# Designing a minibinder against a GINS subunit domain-containing protein

The target was a GINS subunit domain-containing protein from Methanotrichaceae.

Target sequence: MPPNPSNPDPESPAPADLLTDRERGQLLANLHRTLVWLGVQDPERLEIDPDLLKEEMARDRIAPADLPPEVHPATGTVDLRHLVWRLIHLSELSEKEEMEVRELIRVLKAKEAADEEMLKEARLTREEAHRIYEETAAVIRTLLDLREILTKREHRTDLGREVAKKKVEDVKRWNAFVDSMEGKR

Starting binder: SEEEFFKELDEFEKNAKKVYKRLKKIVIEKYGKNNLEKLADFEEKFQSEFRIARRELIKYLLYQLQ

Backbone model:
């Protein structure tokens, strides 16, 4: 009689598919690296749990009109590239536009925290953990772009010669940094 | 265009990731993987230089669209 393991429910994930505590610790450590977002593409659309979005909006007293029009609360989606493209061209954000971006940042920080809590505490398969990790990295990347929009309040007049000159200086700066780290001076 | 803007940023960031991996390997070869102070110094310097370069690329791309 061959050893017959307990007939586990075939719909339950096998224990070998589950994320171990060591793997969980590695994912969380990687997520908290300052450069986790490096090389992560900006998603065209960012998806948020609609229930999470509603809860965070209620908690922060955010009405749908207080968020950018690219945010779709009923479906929990953000047309991210359209939003960034629209705002990054403006020489100045209006106070309403600035507040809309800041409110979206609050919502996305809540999503990041929720995803991190799930990675920290939930019983996950490796596939589920990878998906949540990728999602968290995309949210962090999105927050970077939104913060860049807020920091670019400087006047964006046509300064063509100065911009071209500055680009040459900044390429030299980047190359000098790389060369110095490689020992080329 | 919107597509060109994000394509250029994505390409820059992919190239920067390759540079990051190469430079981190060099730092580890020079100081050892257990020199946490030197590794942290590298991470901070790389992040600072990358953010500056990225911001200037954005300014350049926006200028090209005028």
């Amino acid at each position: 009689m061959p050893p017959n393991p307990s007939n586990p429910d075939p719909e339950s994930p096998a224990p070998a598919d589950l994320l171990t505590d060591r793997e969980r610790g590695q994912l969380l450590a990687n997520l908290h690296r300052t450069l986790v977002w490096l090389g992560v593409q900006d998603p065209e659309r960012l998806e948020i749990d609609p229930d999470l979005l509603k809860e965070e909006m209620a908690r922060d007293r955010i009405a749908p009109a207080d968020l950018p029009p690219e945010v779709h609360p009923a479906t929990g989606t953000v047309d991210l590239r359209h939003l960034v493209w629209r705002l990054i061209h403006l020489s100045e954000l209006s106070e309403k536009e600035e507040m809309e971006v800041r409110e979206l940042i609050r919502v996305l920080k809540a999503k990041e925290a929720a995803d991190e809590e799930m990675l920290k505490e939930a019983r996950l398969t490796r596939e589920e953990a990878h998906r949540i990790y990728e999602e968290t990295a995309a949210v962090i990347r999105t927050l970077l772009d939104l913060r860049e929009i807020l920091t670019k309040r400087e006047h964006r007049t046509d300064l063509g010669r100065e911009v071209a000159k500055k680009k040459v200086e900044d390429v030299k700066r980047w190359n000098a940094f790389v060369d110095s780290m490689e020992g080329k001076r | 265009s919107e597509e060109e803007f994000f394509k250029e940023l994505d390409e820059f960031e992919k190239n920067a990731k390759k540079v990051y991996k190469r430079l981190k390997k060099i730092v580890i070869e020079k100081y050892g993987k257990n020199n946490l102070e030197k590794l942290a110094d590298f991470e901070e310097k790389f992040q600072s230089e990358f953010r500056i370069a990225r911001r200037e690329l954005i300014k350049y791309l926006l200028y090209q669209l005028q």

All structures here were computed, so every effect on binding is a prediction, not a measurement.

## 1. L65->M

Binder residue L65, near the end of helix 2, had no steady contact with the target. Methionine left predicted binding about the same, and the starting design remained the current lead. M65 made no steady contact either, which probably explains the indifference.

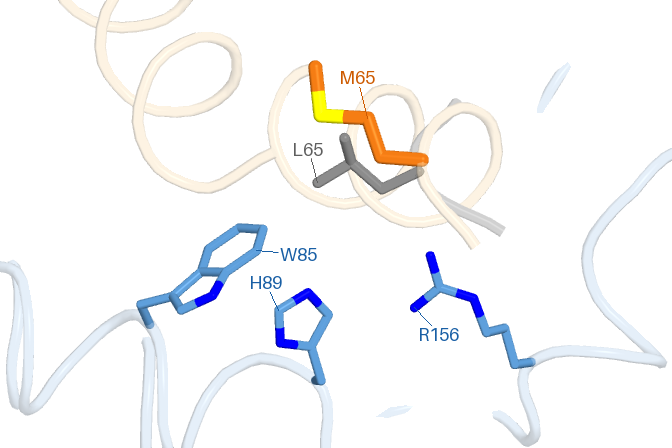
L65->M with target W85, H89 and R156; in close-ups the old side chain is gray, the new one orange and target residues blue. In every panel, a dashed line is a polar contact in that particular model; only those that persist from model to model count as bonds in the text.

## 2. E8->D, N34->D and R54->L

Binder E8 and loop residue N34 made no lasting target contacts, while R54 in helix 2 formed a salt bridge with target D145, close to the like-charged R141. Together, the mutations were predicted to impair binding. No reliable pose emerged. Leucine cannot keep the salt bridge, though the other changes may have contributed.

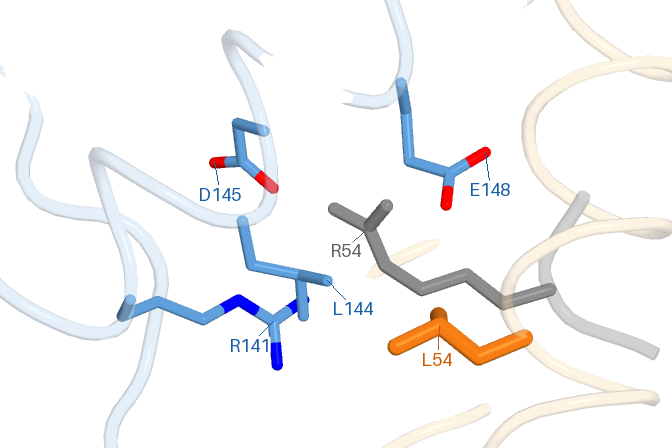
R54->L with target R141, D145 and E148.

## 3. F5->M

In binder helix 1, F5 rested against target W85 and I88. The methionine variant was expected to be a weaker binder. Its placement was uncertain, but a flexible chain may cover this hydrophobic patch less well than a flat ring.

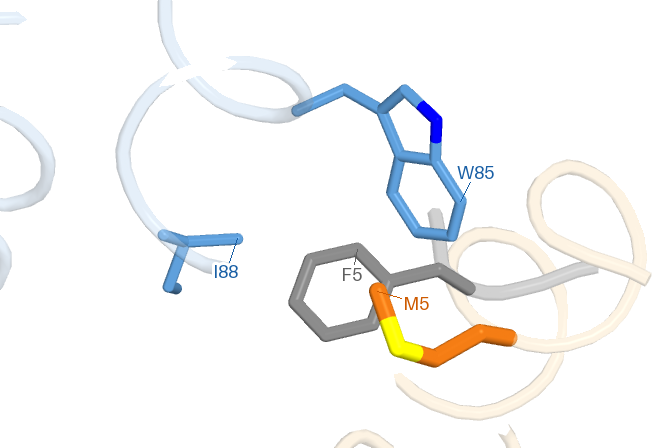
F5->M, overlaid on the earlier pose, with target W85 and I88.

## 4. R54->D

Here the binder's R54, partner of target D145, changed alone, and the modelled interaction got weaker. No dependable pose was found. Aspartate would put negative charge near target D145 and E148, likely replacing attraction with repulsion.

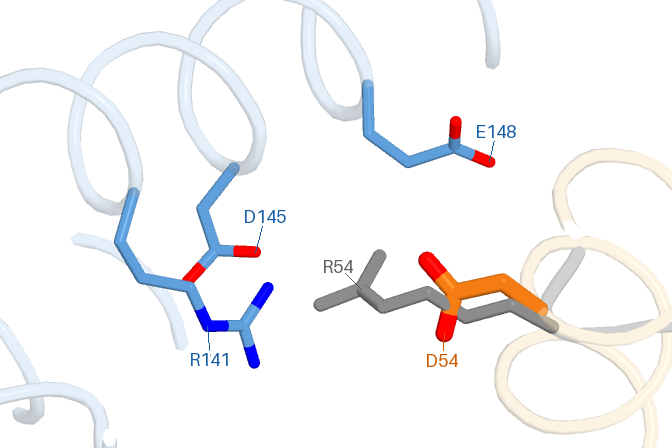
R54->D, overlaid on the earlier pose, with target R141, D145 and E148.

## 5. F6->W

F6, in binder helix 1, lay against target R81 and V84. Tryptophan was predicted to improve binding, and this variant became the current lead. W6 kept those contacts, reached target D42 and hydrogen-bonded to the R81 backbone. Its larger ring and its NH donor, which phenylalanine lacks, probably both helped.

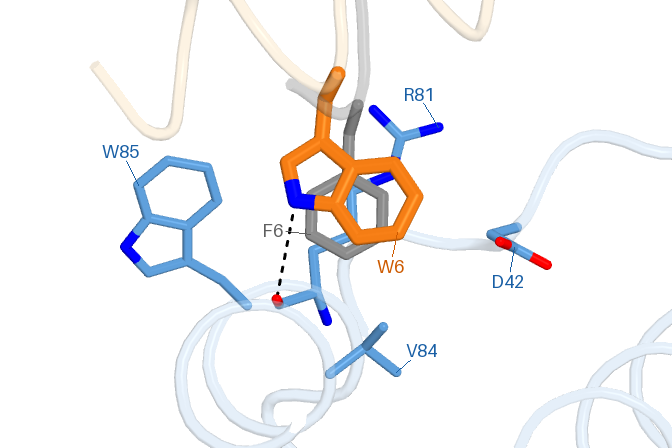
F6->W with target D42, R81, V84 and W85.

## 6. D10->T, R22->H and Y63->M

In binder helix 1, D10 touched target Q41 and formed a salt bridge with R81, while R22 formed one with target E182. Y63, in helix 2, lay on target G160 and V163. With these mutations, the modelled interaction weakened.

T10 retained only Q41, H22 touched and hydrogen-bonded to E182, and M63 retained only V163. Binder L23 also lost contact with E182. Giving up the salt bridges was a plausible cost, but no mutation was tested alone.

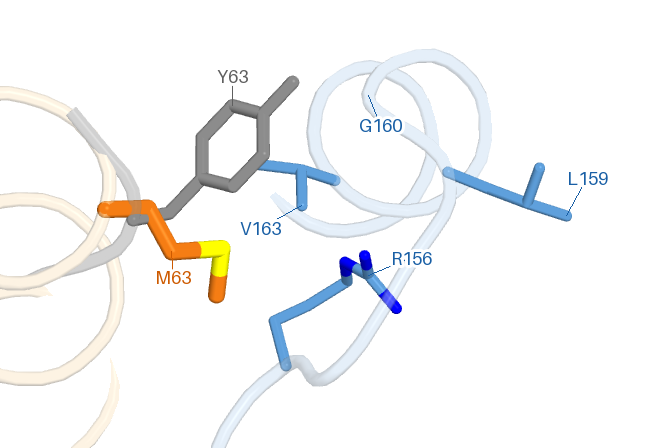
Y63->M with target R156, L159, G160 and V163.

## 7. D10->Q, F42->Y and F50->S

Binder D10 contacted target Q41 and R81. In helix 2, F42 met target M181, and F50 covered target W37 and L38. This combination was expected to bind more weakly than the current lead.

Q10 only grazed R81, Y42 stayed on M181, and S50 touched target W174 instead. The binder shifted, losing the hydrogen bond from its E2 to target H82, among other contacts, and bringing its K24 near the like-charged target R33. Losing both the charge at 10 and the ring at 50 may have unsettled the fit.

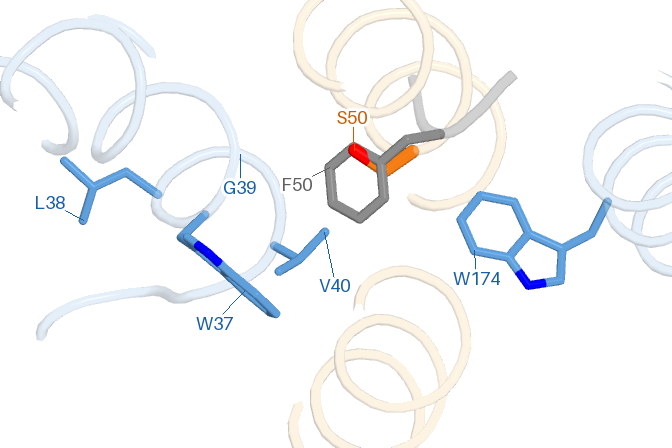
F50->S with target W37, L38, G39, V40 and W174.

## 8. E2->I

At the start of binder helix 1, E2 hydrogen-bonded to target H82 and leaned against H82 and W85. Isoleucine was predicted to impair binding. I2 still touched both residues but could not form the hydrogen bond, suggesting that the polar tip mattered.

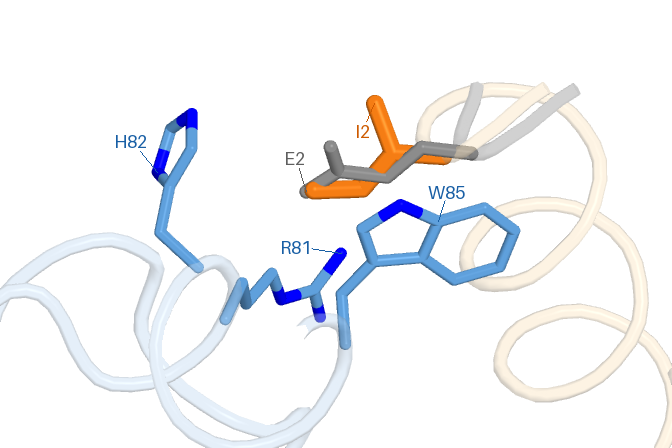
E2->I with target R81, H82 and W85.

## 9. F5->K, W6->Q and L23->F

These mutations all fell in binder helix 1. F5 contacted target W85 and I88; W6 met D42, R81 and V84; and L23 sat against F177, M181 and E182. The modelled interaction got much weaker. No trustworthy pose remained. Replacing neighbouring aromatics with polar chains probably stripped away packing, while the effect of F23 could not be separated.

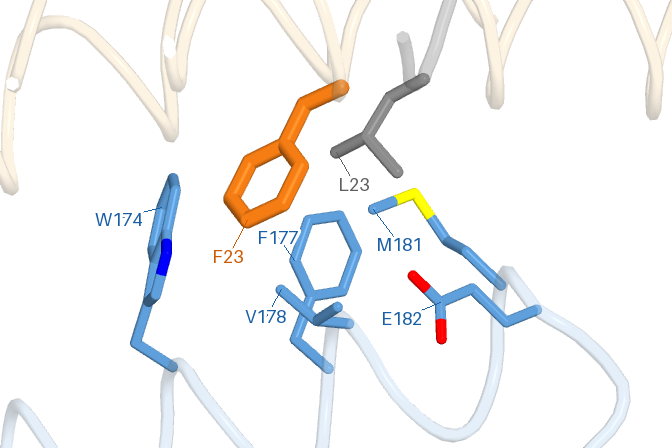
L23->F with target W174, F177, V178, M181 and E182.

## 10. E2->W, F50->I and L62->F

Binder E2 engaged target H82 and W85, F50 covered W37 and L38, and L62, late in helix 2, touched I88 and H89. The resulting design was expected to be a far weaker binder. It could not be placed with confidence. Tryptophan removed the glutamate's hydrogen-bonding group, and the other swaps reshaped hydrophobic contacts, so any of them could have contributed.

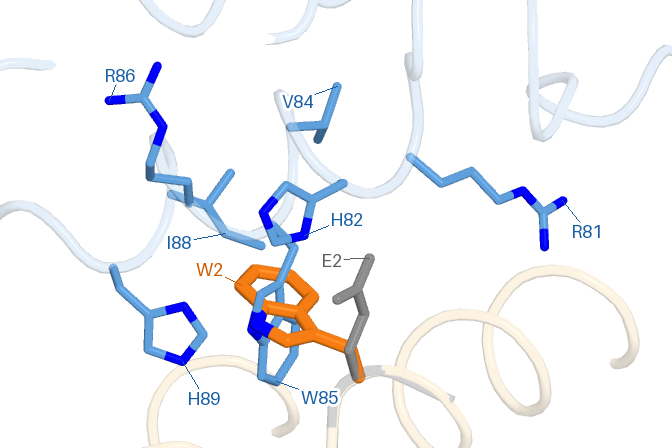
E2->W, overlaid on the earlier pose, with target residues including H82 and W85.

## 11. W6->E, A53->I and Y60->I

Binder W6 lay against target D42, R81 and V84, while in helix 2, A53 touched target W174 and Y60 touched K167. These mutations were predicted to impair binding severely. With no reliable pose, the cause stayed uncertain. Glutamate sacrificed the ring and put an acid near D42, and isoleucine may have crowded the space alanine had occupied.

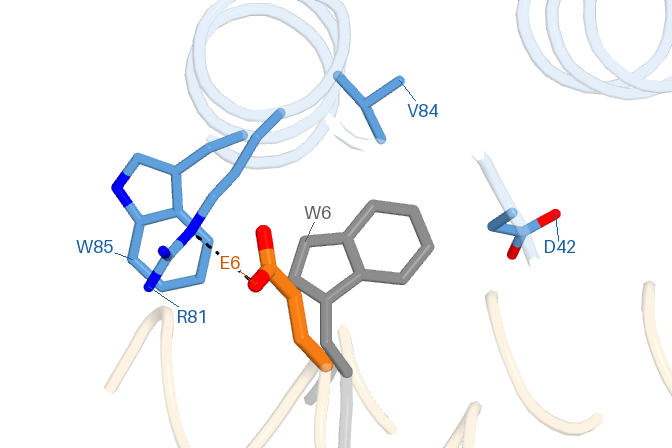
W6->E with target D42, R81, V84 and W85.

## 12. E2->L

Binder E2, the hydrogen-bond partner of target H82, was changed alone to leucine. The modelled interaction became much weaker. No pose was dependable. Like isoleucine, leucine cannot supply that bond, though the contacts did not explain why it fared worse.

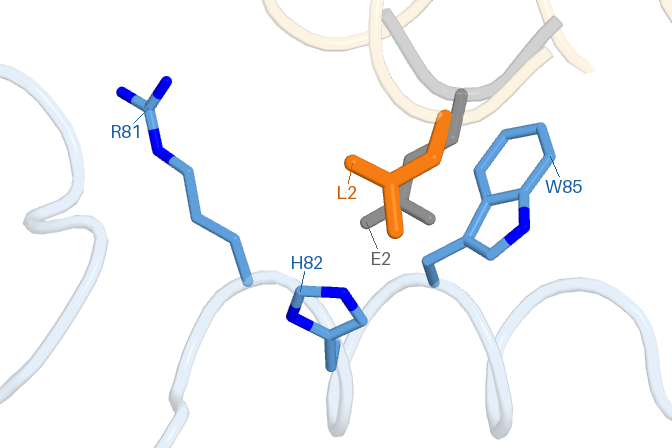
E2->L with target R81, H82 and W85.

## 13. F46->V

In the current lead, F46 of helix 2 contacted target L38, W174 and F177. The valine variant was expected to be a stronger binder and took over as the current lead.

V46 rested on target L35. Binder E13 gained a hydrogen bond to the target G39 backbone and binder R54 packed against target R141, although binder A53 lost contact with W174. The smaller side chain may have let the helices settle better against the target's loop.

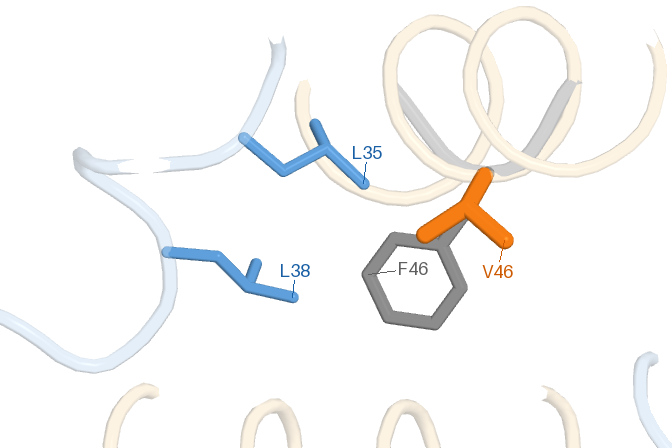
F46->V, with the old binder overlaid on the new pose, beside target L35 and L38.

## 14. E43->L

Binder E43, in helix 2, touched target L35. Leucine was predicted to impair binding greatly.

L43 made no steady contact, and the binder moved. Its V46 left L35, Q47 left W37, and E49 lost a salt bridge with target R173. New contacts, including a salt bridge from binder R22 to target D179, apparently did not compensate. Why the swap shifted the pose was unclear, but a hydrophobic neighbour did not guarantee that leucine would fit.

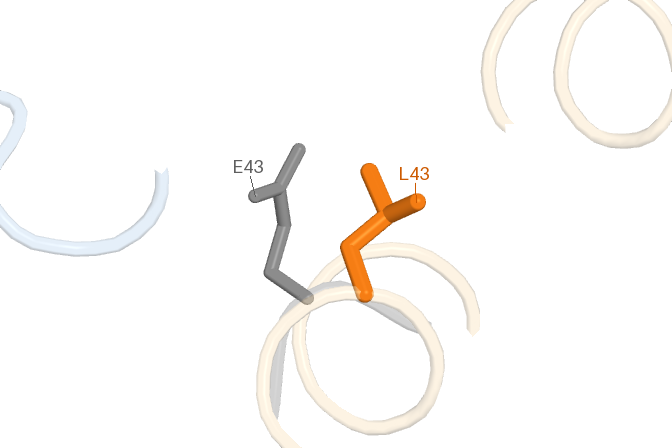
E43->L, with the old binder overlaid on the new pose and no target residue near enough to draw.

## 15. K25->R, K45->R and F50->Y

In the current lead, K25 (helix 1) and K45 (helix 2) had no steady target contacts, and F50 touched target L38. The modelled interaction got stronger, and all these mutations were carried into the new current lead.

R25 still made no steady contact, but R45 lay against target F177. Y50 covered target W37 and L38 and hydrogen-bonded to R141. Tyrosine keeps the ring while adding a hydroxyl, and arginine can lie flat against aromatics. Either could have helped, but neither was tested alone.

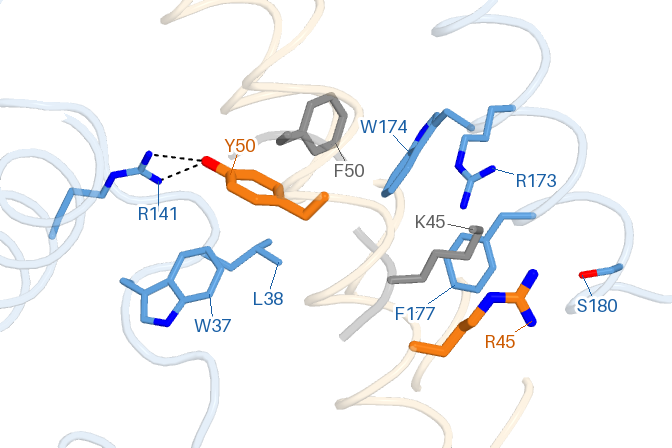
F50->Y and K45->R with target residues including W37, L38, R141 and F177.

## 16. E2->F, W6->L and R54->M

Binder E2 hydrogen-bonded to target H82, W6 to the R81 backbone, and R54 now formed salt bridges with target D42 and D145. This variant was expected to bind far more weakly. It had no reliable pose. None of the replacements could make those polar interactions, a likely shared cause.

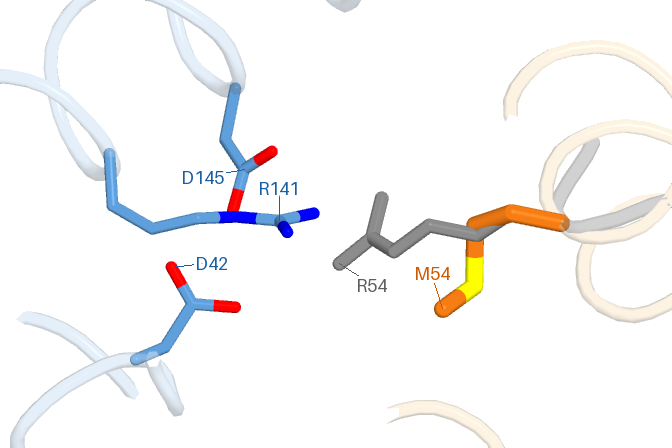
R54->M, overlaid on the earlier pose, with target D42, R141 and D145.

## 17. E2->F, W6->K and Y20->W

In binder helix 1, E2 contacted target H82 and W85, W6 met D42, R81 and V84, and Y20 lay on L35 and L38. The mutations were predicted to impair binding sharply. No convincing pose was found. Losing the glutamate and placing lysine beside R81 were plausible costs, leaving the effect of W20 unknown.

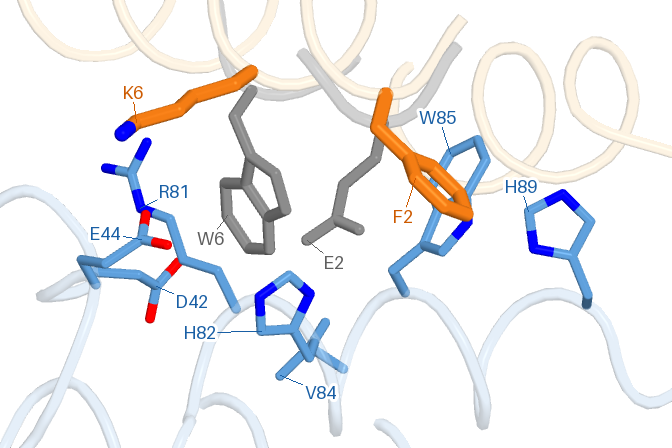
W6->K and E2->F, overlaid on the earlier pose, with target residues including D42, R81, H82 and W85.

## The final design

The best design came from trial 15 and carried F6->W, K25->R, K45->R, F46->V and F50->Y. It was expected to be a far stronger binder than the start, and its interface was modelled with confidence.

Final binder: SEEEFWKELDEFEKNAKKVYKRLKRIVIEKYGKNNLEKLADFEERVQSEYRIARRELIKYLLYQLQ

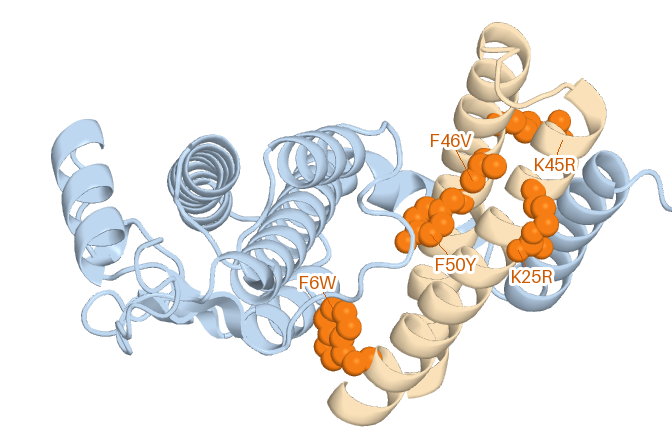
The final complex, with the target pale blue, the binder pale orange and side chains that differ from the start as orange spheres.

## What this target wants from a binder

Against the target helix bearing R81 to I88, the predictions favor glutamate at binder position 2 to hydrogen-bond with H82, phenylalanine at 5, and tryptophan at 6 to combine packing with a backbone hydrogen bond. In helix 2, they favor keeping E43, a small hydrophobic residue such as valine at 46 beside target L35, and arginine at 54 facing target D42 and D145.

Support is less direct for tyrosine at 50, arginine at 45, and the salt bridges from binder D10 and R22 to target R81 and E182, since these positions changed only in combinations. Binder Y20, L23 and L62 provided further hydrophobic packing, and E13, E49 and R55 paired with target R141, R173 and E148, but none was tested alone.

The predictions argue against hydrophobic replacements at binder positions 2 and 43, an acid at 54, and removing the rings at 5 and 6. Overall, they favor side chains that fit the available space while preserving their polar partners.